Student: The target is a tail fiber assembly protein from Tegunavirus, or possibly one domain of it.

Its sequence: MKTKILKHIKGIKWSHNEDGGAYYKDVNGVDWYQQRNALPEGKIVVVVDSATNLVMVVIDSEPGKISLPVPLLCESVDVYQLECDMTTKKFESSYWNFENGQFVEVIKRNTPEENKTIQSQIIAECNTNIDILRDKVEYNLASDEDKKLLDIIKMYRIAVYDLDMANPTWPIKPF

The starting design, a 75-residue minibinder: MRLSRRRRRELAKDLEKLADYVEKNGINDKAYEMLREIIKKYDILHEAARILISEGFDLDNMSAEDFIELLKKIA

This is the structural model for those sequences.
Amino acid sequence: MKTKILKHIKGIKWSHNEDGGAYYKDVNGVDWYQQRNALPEGKIVVVVDSATNLVMVVIDSEPGKISLPVPLLCESVDVYQLECDMTTKKFESSYWNFENGQFVEVIKRNTPEENKTIQSQIIAECNTNIDILRDKVEYNLASDEDKKLLDIIKMYRIAVYDLDMANPTWPIKPF
Amino acid sequence: MRLSRRRRRELAKDLEKLADYVEKNGINDKAYEMLREIIKKYDILHEAARILISEGFDLDNMSAEDFIELLKKIA
Repeated sequence: MKTKILKHIKGIKWSHNEDGGAYYKDVNGVDWYQQRNALPEGKIVVVVDSATNLVMVVIDSEPGKISLPVPLLCESVDVYQLECDMTTKKFESSYWNFENGQFVEVIKRNTPEENKTIQSQIIAECNTNIDILRDKVEYNLASDEDKKLLDIIKMYRIAVYDLDMANPTWPIKPF
Repeated sequence: MRLSRRRRRELAKDLEKLADYVEKNGINDKAYEMLREIIKKYDILHEAARILISEGFDLDNMSAEDFIELLKKIA
């Protein structure tokens, strides 16, 4: 995937509010709106968090529609105008960083601690359903479907319990 | 899912506190700092950015009501 940087506006920060509107300056103190208005149409424009390189906004062709998530979500952003094959649909399909002139797809994974929390929640829900179905069997109120579901949930609970919390593949919930 | 149900509930409580702050004090530098600290605490910058894209908030002229609505969407 080839990407060509046509314009780079670096280090845009919120400056002040005036008459109810927000104003922004880049690293050289140059007004954002002046630079936005000077951007050619017809080329993709991206807004990137300066600290994390997260691609925040992608606009296909209309620079005047760009709103900056500063200082709301981040302290500083970079704006690039690019010649590349990125589109709003492709952007929306994943999470992206823009690093060294390239889009890099970001995959966020749960930590083992977060996975242990998920595991405990699944097991607790299994236990509740097993208790109900077991009581139905004990009192001769269980259908054949209930008895099959009880076995299925027990097997599911074991599969979840045995998972490696560093890189789990969660089985499909049967209920 | 990036957050557990417990962490999601904690996020909602933190965002509610911020919404209450903004309702009483309006949008100011402290409100922005509080939001950025919440985003960092829960590692939700990707999610928050996607909400901004999908909801079309006017960040150049954001009212206190708009800010509070954004917080509700993030929660």

Where does it sit?

Tutor: Against the target's loop around P71, L72 and L73, reaching across L54 and M56 to Y95. Every structure and outcome here is computed, and none is confirmed by experiment. The residues we mutate are the binder's, and their partners are the target's. Each variant is compared with the template, the best design so far.

Student: Take L to R at position 45 and A to V at position 49, both in helix 3. L45 rests against L54, M56 and L73, and A49 against M56. What is the predicted consequence?

Tutor: Weaker binding, with no reliable pose. A charge among those greasy side chains may be costly, though the valine could contribute.

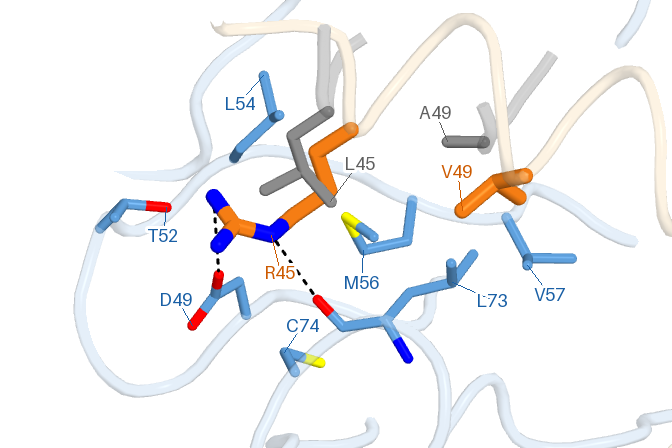
L to R at position 45 and A to V at position 49 near target L54, M56 and L73, with old side chains gray, new ones orange and target residues blue. Here and below, any dashes link polar atoms that lie close in one sampled model; some don't hold up in repeat predictions, and the text doesn't count them.

Student: Try R to N at position 2, A to T at position 49 and D to E at position 60. R2 grazes N110 and E114, A49 meets M56, and D60 hydrogen-bonds to Y24 and Y33. Is binding predicted to be worse?

Tutor: No, about equal, so the template stays. T49 still meets M56 and E60 keeps the Y33 bond, though binder R50 loses touch with Y95.

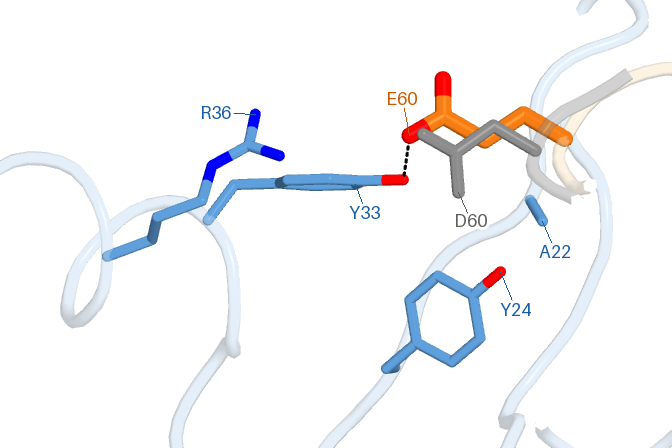
D to E at position 60 near target Y24 and Y33.

Student: Consider L to F at position 35, H to I at position 46 and R to M at position 50. L35 touches L72, and H46 touches L54 and Y95. R50 lies against Y95 and hydrogen-bonds to the backbone of F91, E92 and S94. True or false: this should outperform the template.

Tutor: False, it is predicted to do far worse, with no dependable pose. Methionine cannot replace those hydrogen bonds, which is one possible cause.

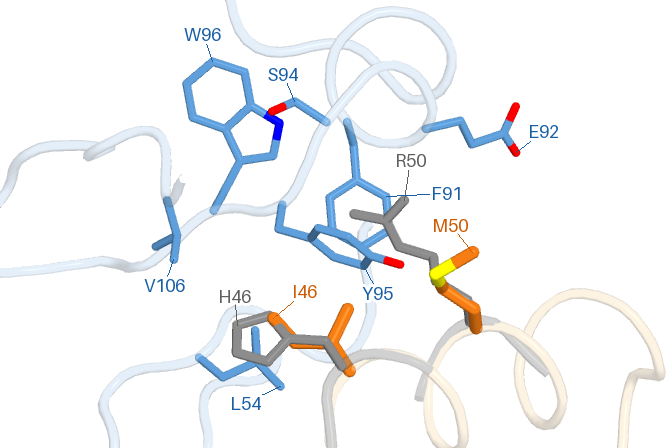
R to M at position 50 and H to I at position 46, overlaid on the earlier pose near target L54, F91 and Y95.

Student: What about R to W at position 2, L to V at position 52 and L to N at position 59? R2 is peripheral, L52 contacts L72 and L73, and loop residue L59 contacts S67 and L68. The predicted effect?

Tutor: Neutral, so none is kept. The pose shifts, W2 finds no steady partner and N59 only skims the target. V52 meets P69, V70 and L73, perhaps compensating.

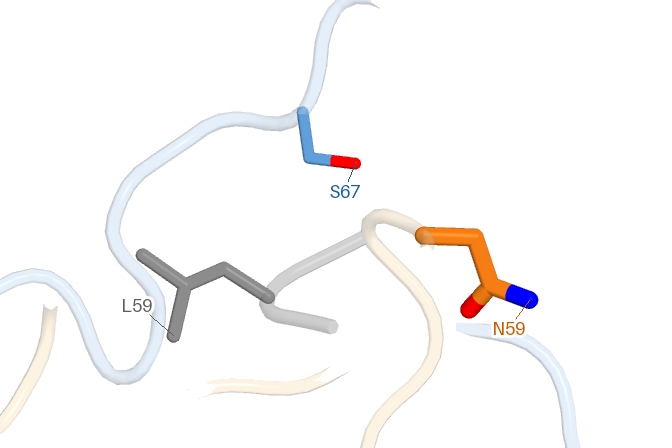
L to N at position 59 near target S67, with the old binder overlaid on the new pose.

Student: What should follow from A to W at position 49 and R to L at position 50, where A49 meets M56 and R50 holds the backbone near Y95?

Tutor: Binding is predicted to weaken, and the pose is uncertain. Tryptophan may be too bulky, and leucine's side chain cannot hydrogen-bond.

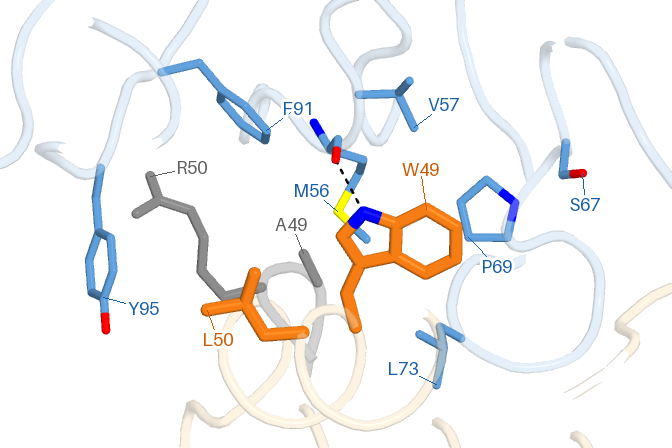
A to W at position 49 and R to L at position 50 near target M56, F91 and Y95.

Student: Take L to T at position 59 and D to E at position 60, giving up leucine against S67 and L68 and aspartate bonded to Y24 and Y33. Is worse binding expected?

Tutor: No, better, and this becomes the template. T59 hydrogen-bonds to S67 and the L68 backbone. E60 forms a backbone bond with A22 and a salt bridge with the target's R36. Threonine's hydroxyl seems to suit this loop, though the gain belongs to the pair.

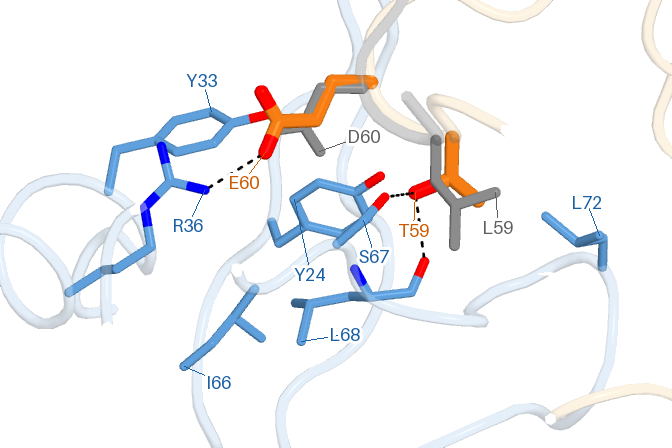
D to E at position 60 and L to T at position 59 near target R36, S67 and L68.

Student: In helix 2, try L to A at position 35 and R to M at position 36. L35 touches L72, while binder R36 bonds to the P71 backbone and lies along L73, C74 and E75. True or false: this should beat the template.

Tutor: False, the prediction is far worse, without a trustworthy pose. Less cover for L72 and the loss of arginine's bond could both matter.

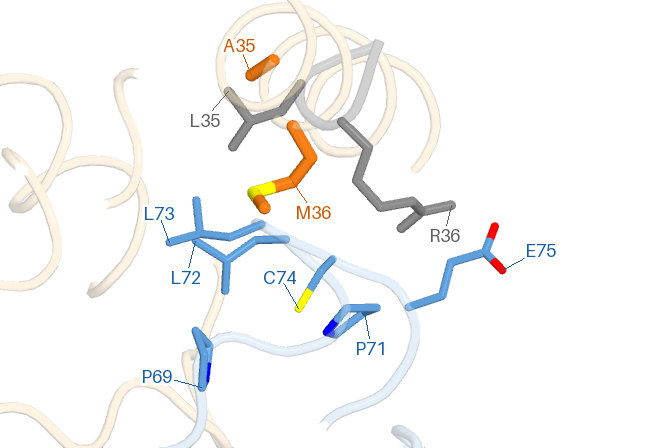
R to M at position 36 and L to A at position 35, overlaid on the earlier pose near target P71 to E75.

Student: Consider I to L at position 39, E to D at position 47 and A to N at position 49. I39 touches L73, E47 has no steady partner, and A49 touches M56. A verdict on the predicted effect?

Tutor: Positive, and all three join the template. L39 keeps L73, while D47 bonds to Y95 and forms a salt bridge with K108. N49 bonds to the M56 backbone and reaches L73, and binder I53 gains F91. The added polar links plausibly help.

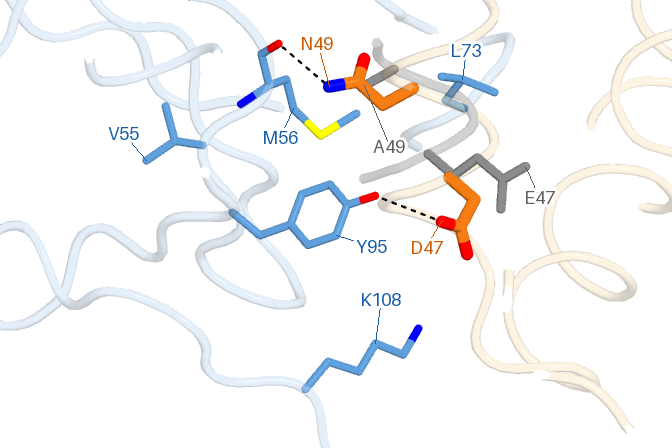
A to N at position 49 and E to D at position 47 near target M56, Y95 and K108.

Student: What do A to G at position 48 and R to M at position 50 do? A48 brushes L73, and R50 touches Y95 and bonds to the S94 backbone.

Tutor: Predicted binding becomes much weaker, with no settled pose. Glycine may loosen the helix, but every variant lacking R50 has suffered, suggesting the arginine matters.

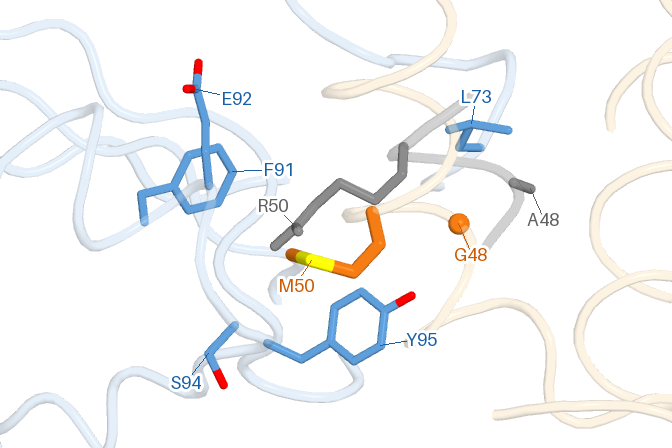
R to M at position 50 and A to G at position 48, overlaid on the earlier pose near target L73, S94 and Y95.

Student: Try S to A at position 4 and D to E at position 47. S4 has no lasting contact, and D47 engages Y95 and K108. Should it bind worse?

Tutor: No, it is predicted to bind about equally, and the template stands. E47 only grazes Y95, so aspartate's links appear dispensable.

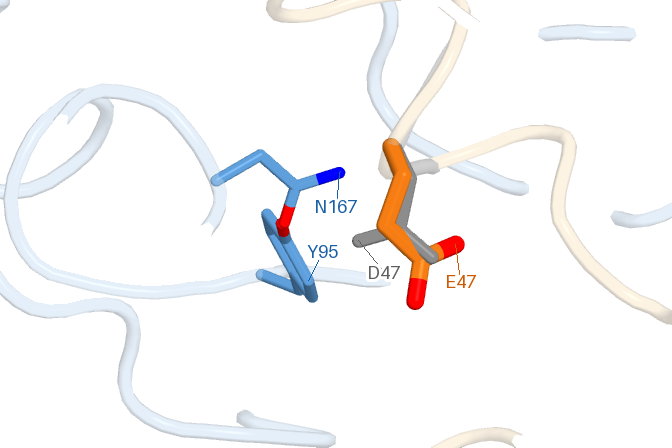
D to E at position 47 near target Y95 and N167, with the old binder overlaid on the new pose.

Student: Take L to F at position 35 and D to N at position 43. L35 touches L72, and D43 brushes K108. True or false: this should outperform the template.

Tutor: True, by prediction, and both are kept. The pose shifts, F35 spans L72 and L73, and N43 has no steady partner. The larger ring may cover the leucines better, so its earlier poor showing may reflect the accompanying mutations.

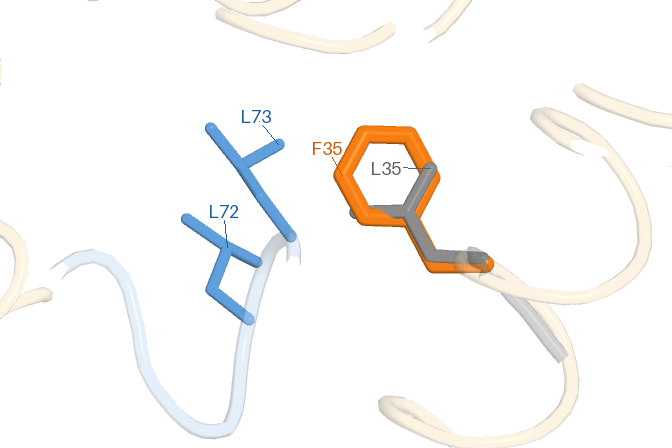
L to F at position 35 near target L72 and L73, with the old binder overlaid on the new pose.

Student: What about R to N at position 2, D to Q at position 29 and L to V at position 52? R2 skims I107, D29 skims W14, and L52 contacts L73. The expected effect?

Tutor: Positive, giving a new template. N2 lacks steady contact, Q29 settles against W14 and V52 keeps L73, while binder R36 and T59 gain L72. Closer packing may explain it.

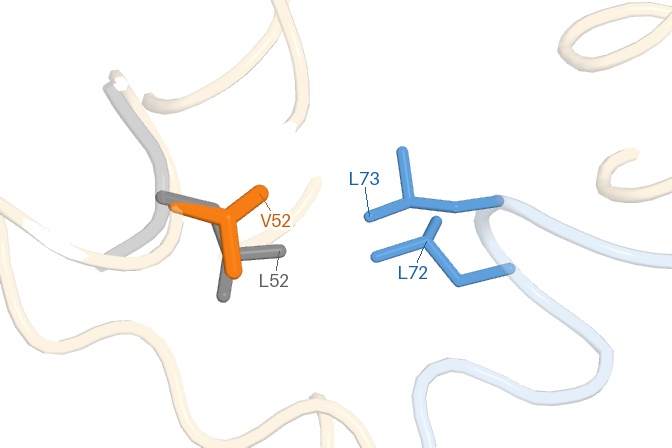
L to V at position 52 near target L72 and L73.

Student: What follows from F to Y at position 35 and S to A at position 54? F35 covers L72 and L73, and binder S54 grazes N167.

Tutor: Weaker predicted binding. Y35 touches the same leucines and A54 loses only a faint contact, so the contacts explain little. A hydroxyl may be unwelcome beside the leucines.

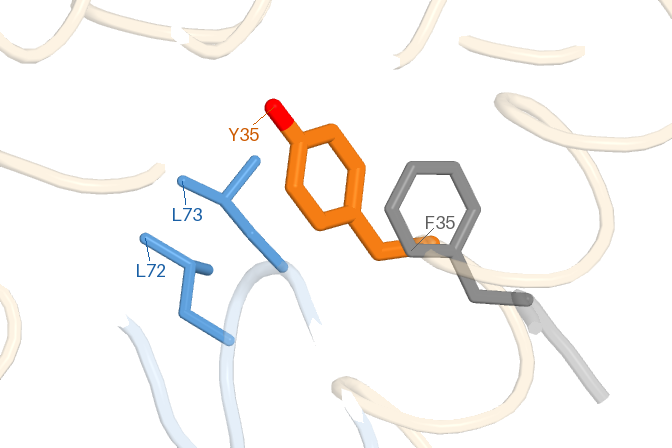
F to Y at position 35 near target L72 and L73.

Student: Consider Q to F at position 29, E to R at position 60 and F to E at position 67. Q29 meets W14, E60 touches Y24 and S67 and bonds to the L68 backbone, and F67 touches L72 from helix 4. Is it expected to bind worse?

Tutor: Yes, far worse. F29 retains W14, but R60 trades glutamate's partners for A22, and E67 scarcely reaches L72. The lost bond and a charge beside L72 are both suspects.

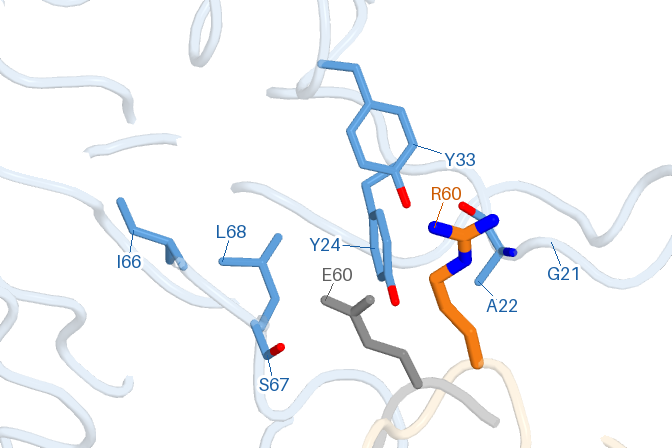
E to R at position 60 near target A22, Y24, S67 and L68.

Student: Try F to Y at position 35, H to Y at position 46 and S to D at position 54. F35 covers the two leucines, H46 sits against L54, Y95 and I107, and S54 grazes N167. True or false: this should beat the template.

Tutor: False, it is predicted to fall far behind, with no credible pose. Tyrosine may fit histidine's niche poorly, but the causes cannot be separated.

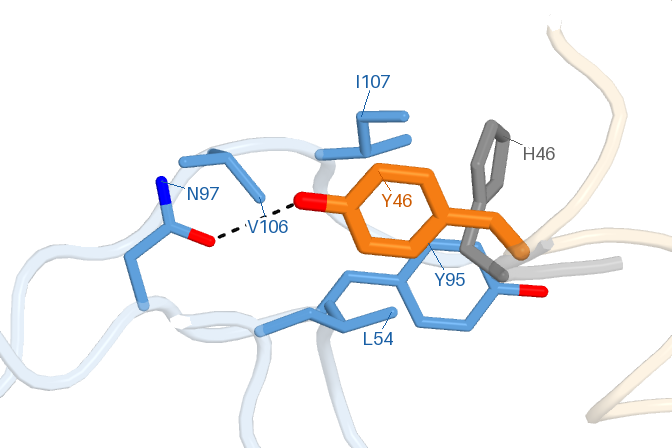
H to Y at position 46 near target L54, Y95 and I107.

Student: Take F to I at position 35 and R to M at position 36. F35 covers L72 and L73, and R36 bonds to the P71 backbone and lines L72 through E75. The predicted effect?

Tutor: Negative, strongly, and the pose is unresolved. Both variants with M36 fare badly, which points to arginine's bond, although both also shrink residue 35.

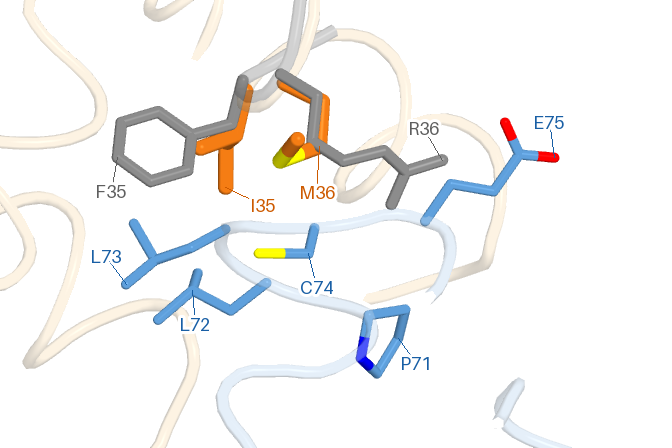
R to M at position 36 and F to I at position 35, overlaid on the earlier pose near target P71 to E75.

Student: What comes of L to N at position 39 and H to F at position 46? L39 now just brushes L73, and H46 meets L54, Y95 and I107.

Tutor: Much weaker predicted binding. N39 has no steady contact, F46 misses I107, and binder R50 loses its E92 backbone bond. Histidine may help position its neighbor, or asparagine may unsettle helix 2.

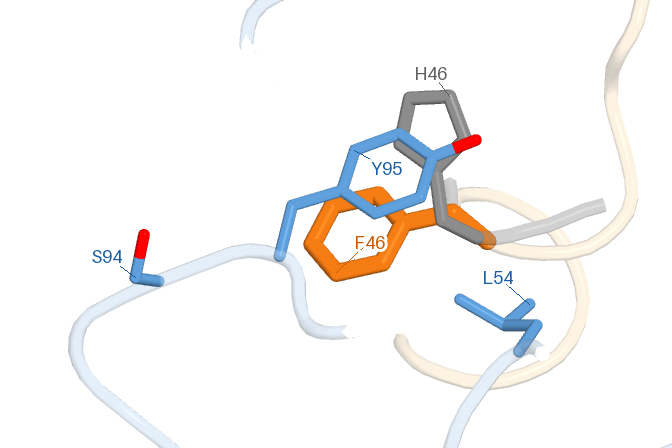
H to F at position 46 near target L54, S94 and Y95, with the old binder overlaid on the new pose.

Student: Which design comes out best?

Tutor: The template that gained N2, Q29 and V52. It is predicted to bind far better than the start, with a confidently modelled interface.

Its sequence: MNLSRRRRRELAKDLEKLADYVEKNGINQKAYEMFREILKKYNILHDANRIVISEGFDTENMSAEDFIELLKKIA

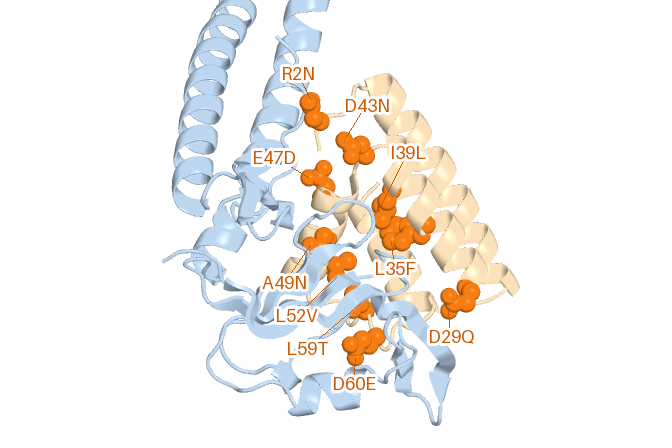
The final complex, with the target pale blue, the binder pale orange and side chains differing from the start as orange spheres.

Student: So what does this target want?

Tutor: The predictions favor hydrophobic cover for its L72 and L73, supplied by binder Y32, F35, L45, V52, M62, F67 and L70. They also favor hydrogen bonds to its backbone, from binder R36 to P71, N49 to M56, R50 to F91, E92 and S94, and T59 and E60 to L68. Binder H46 suits the niche between L54, Y95 and I107, and Q29 adds contact with W14, while positions 2, 4 and 47 look tolerant.

They disfavor charge at binder positions 45 and 67, nonpolar replacements for R36 or R50, replacing H46, arginine at 60, and tyrosine or smaller side chains at 35. Mutations always came in groups, so each preference remains an inference.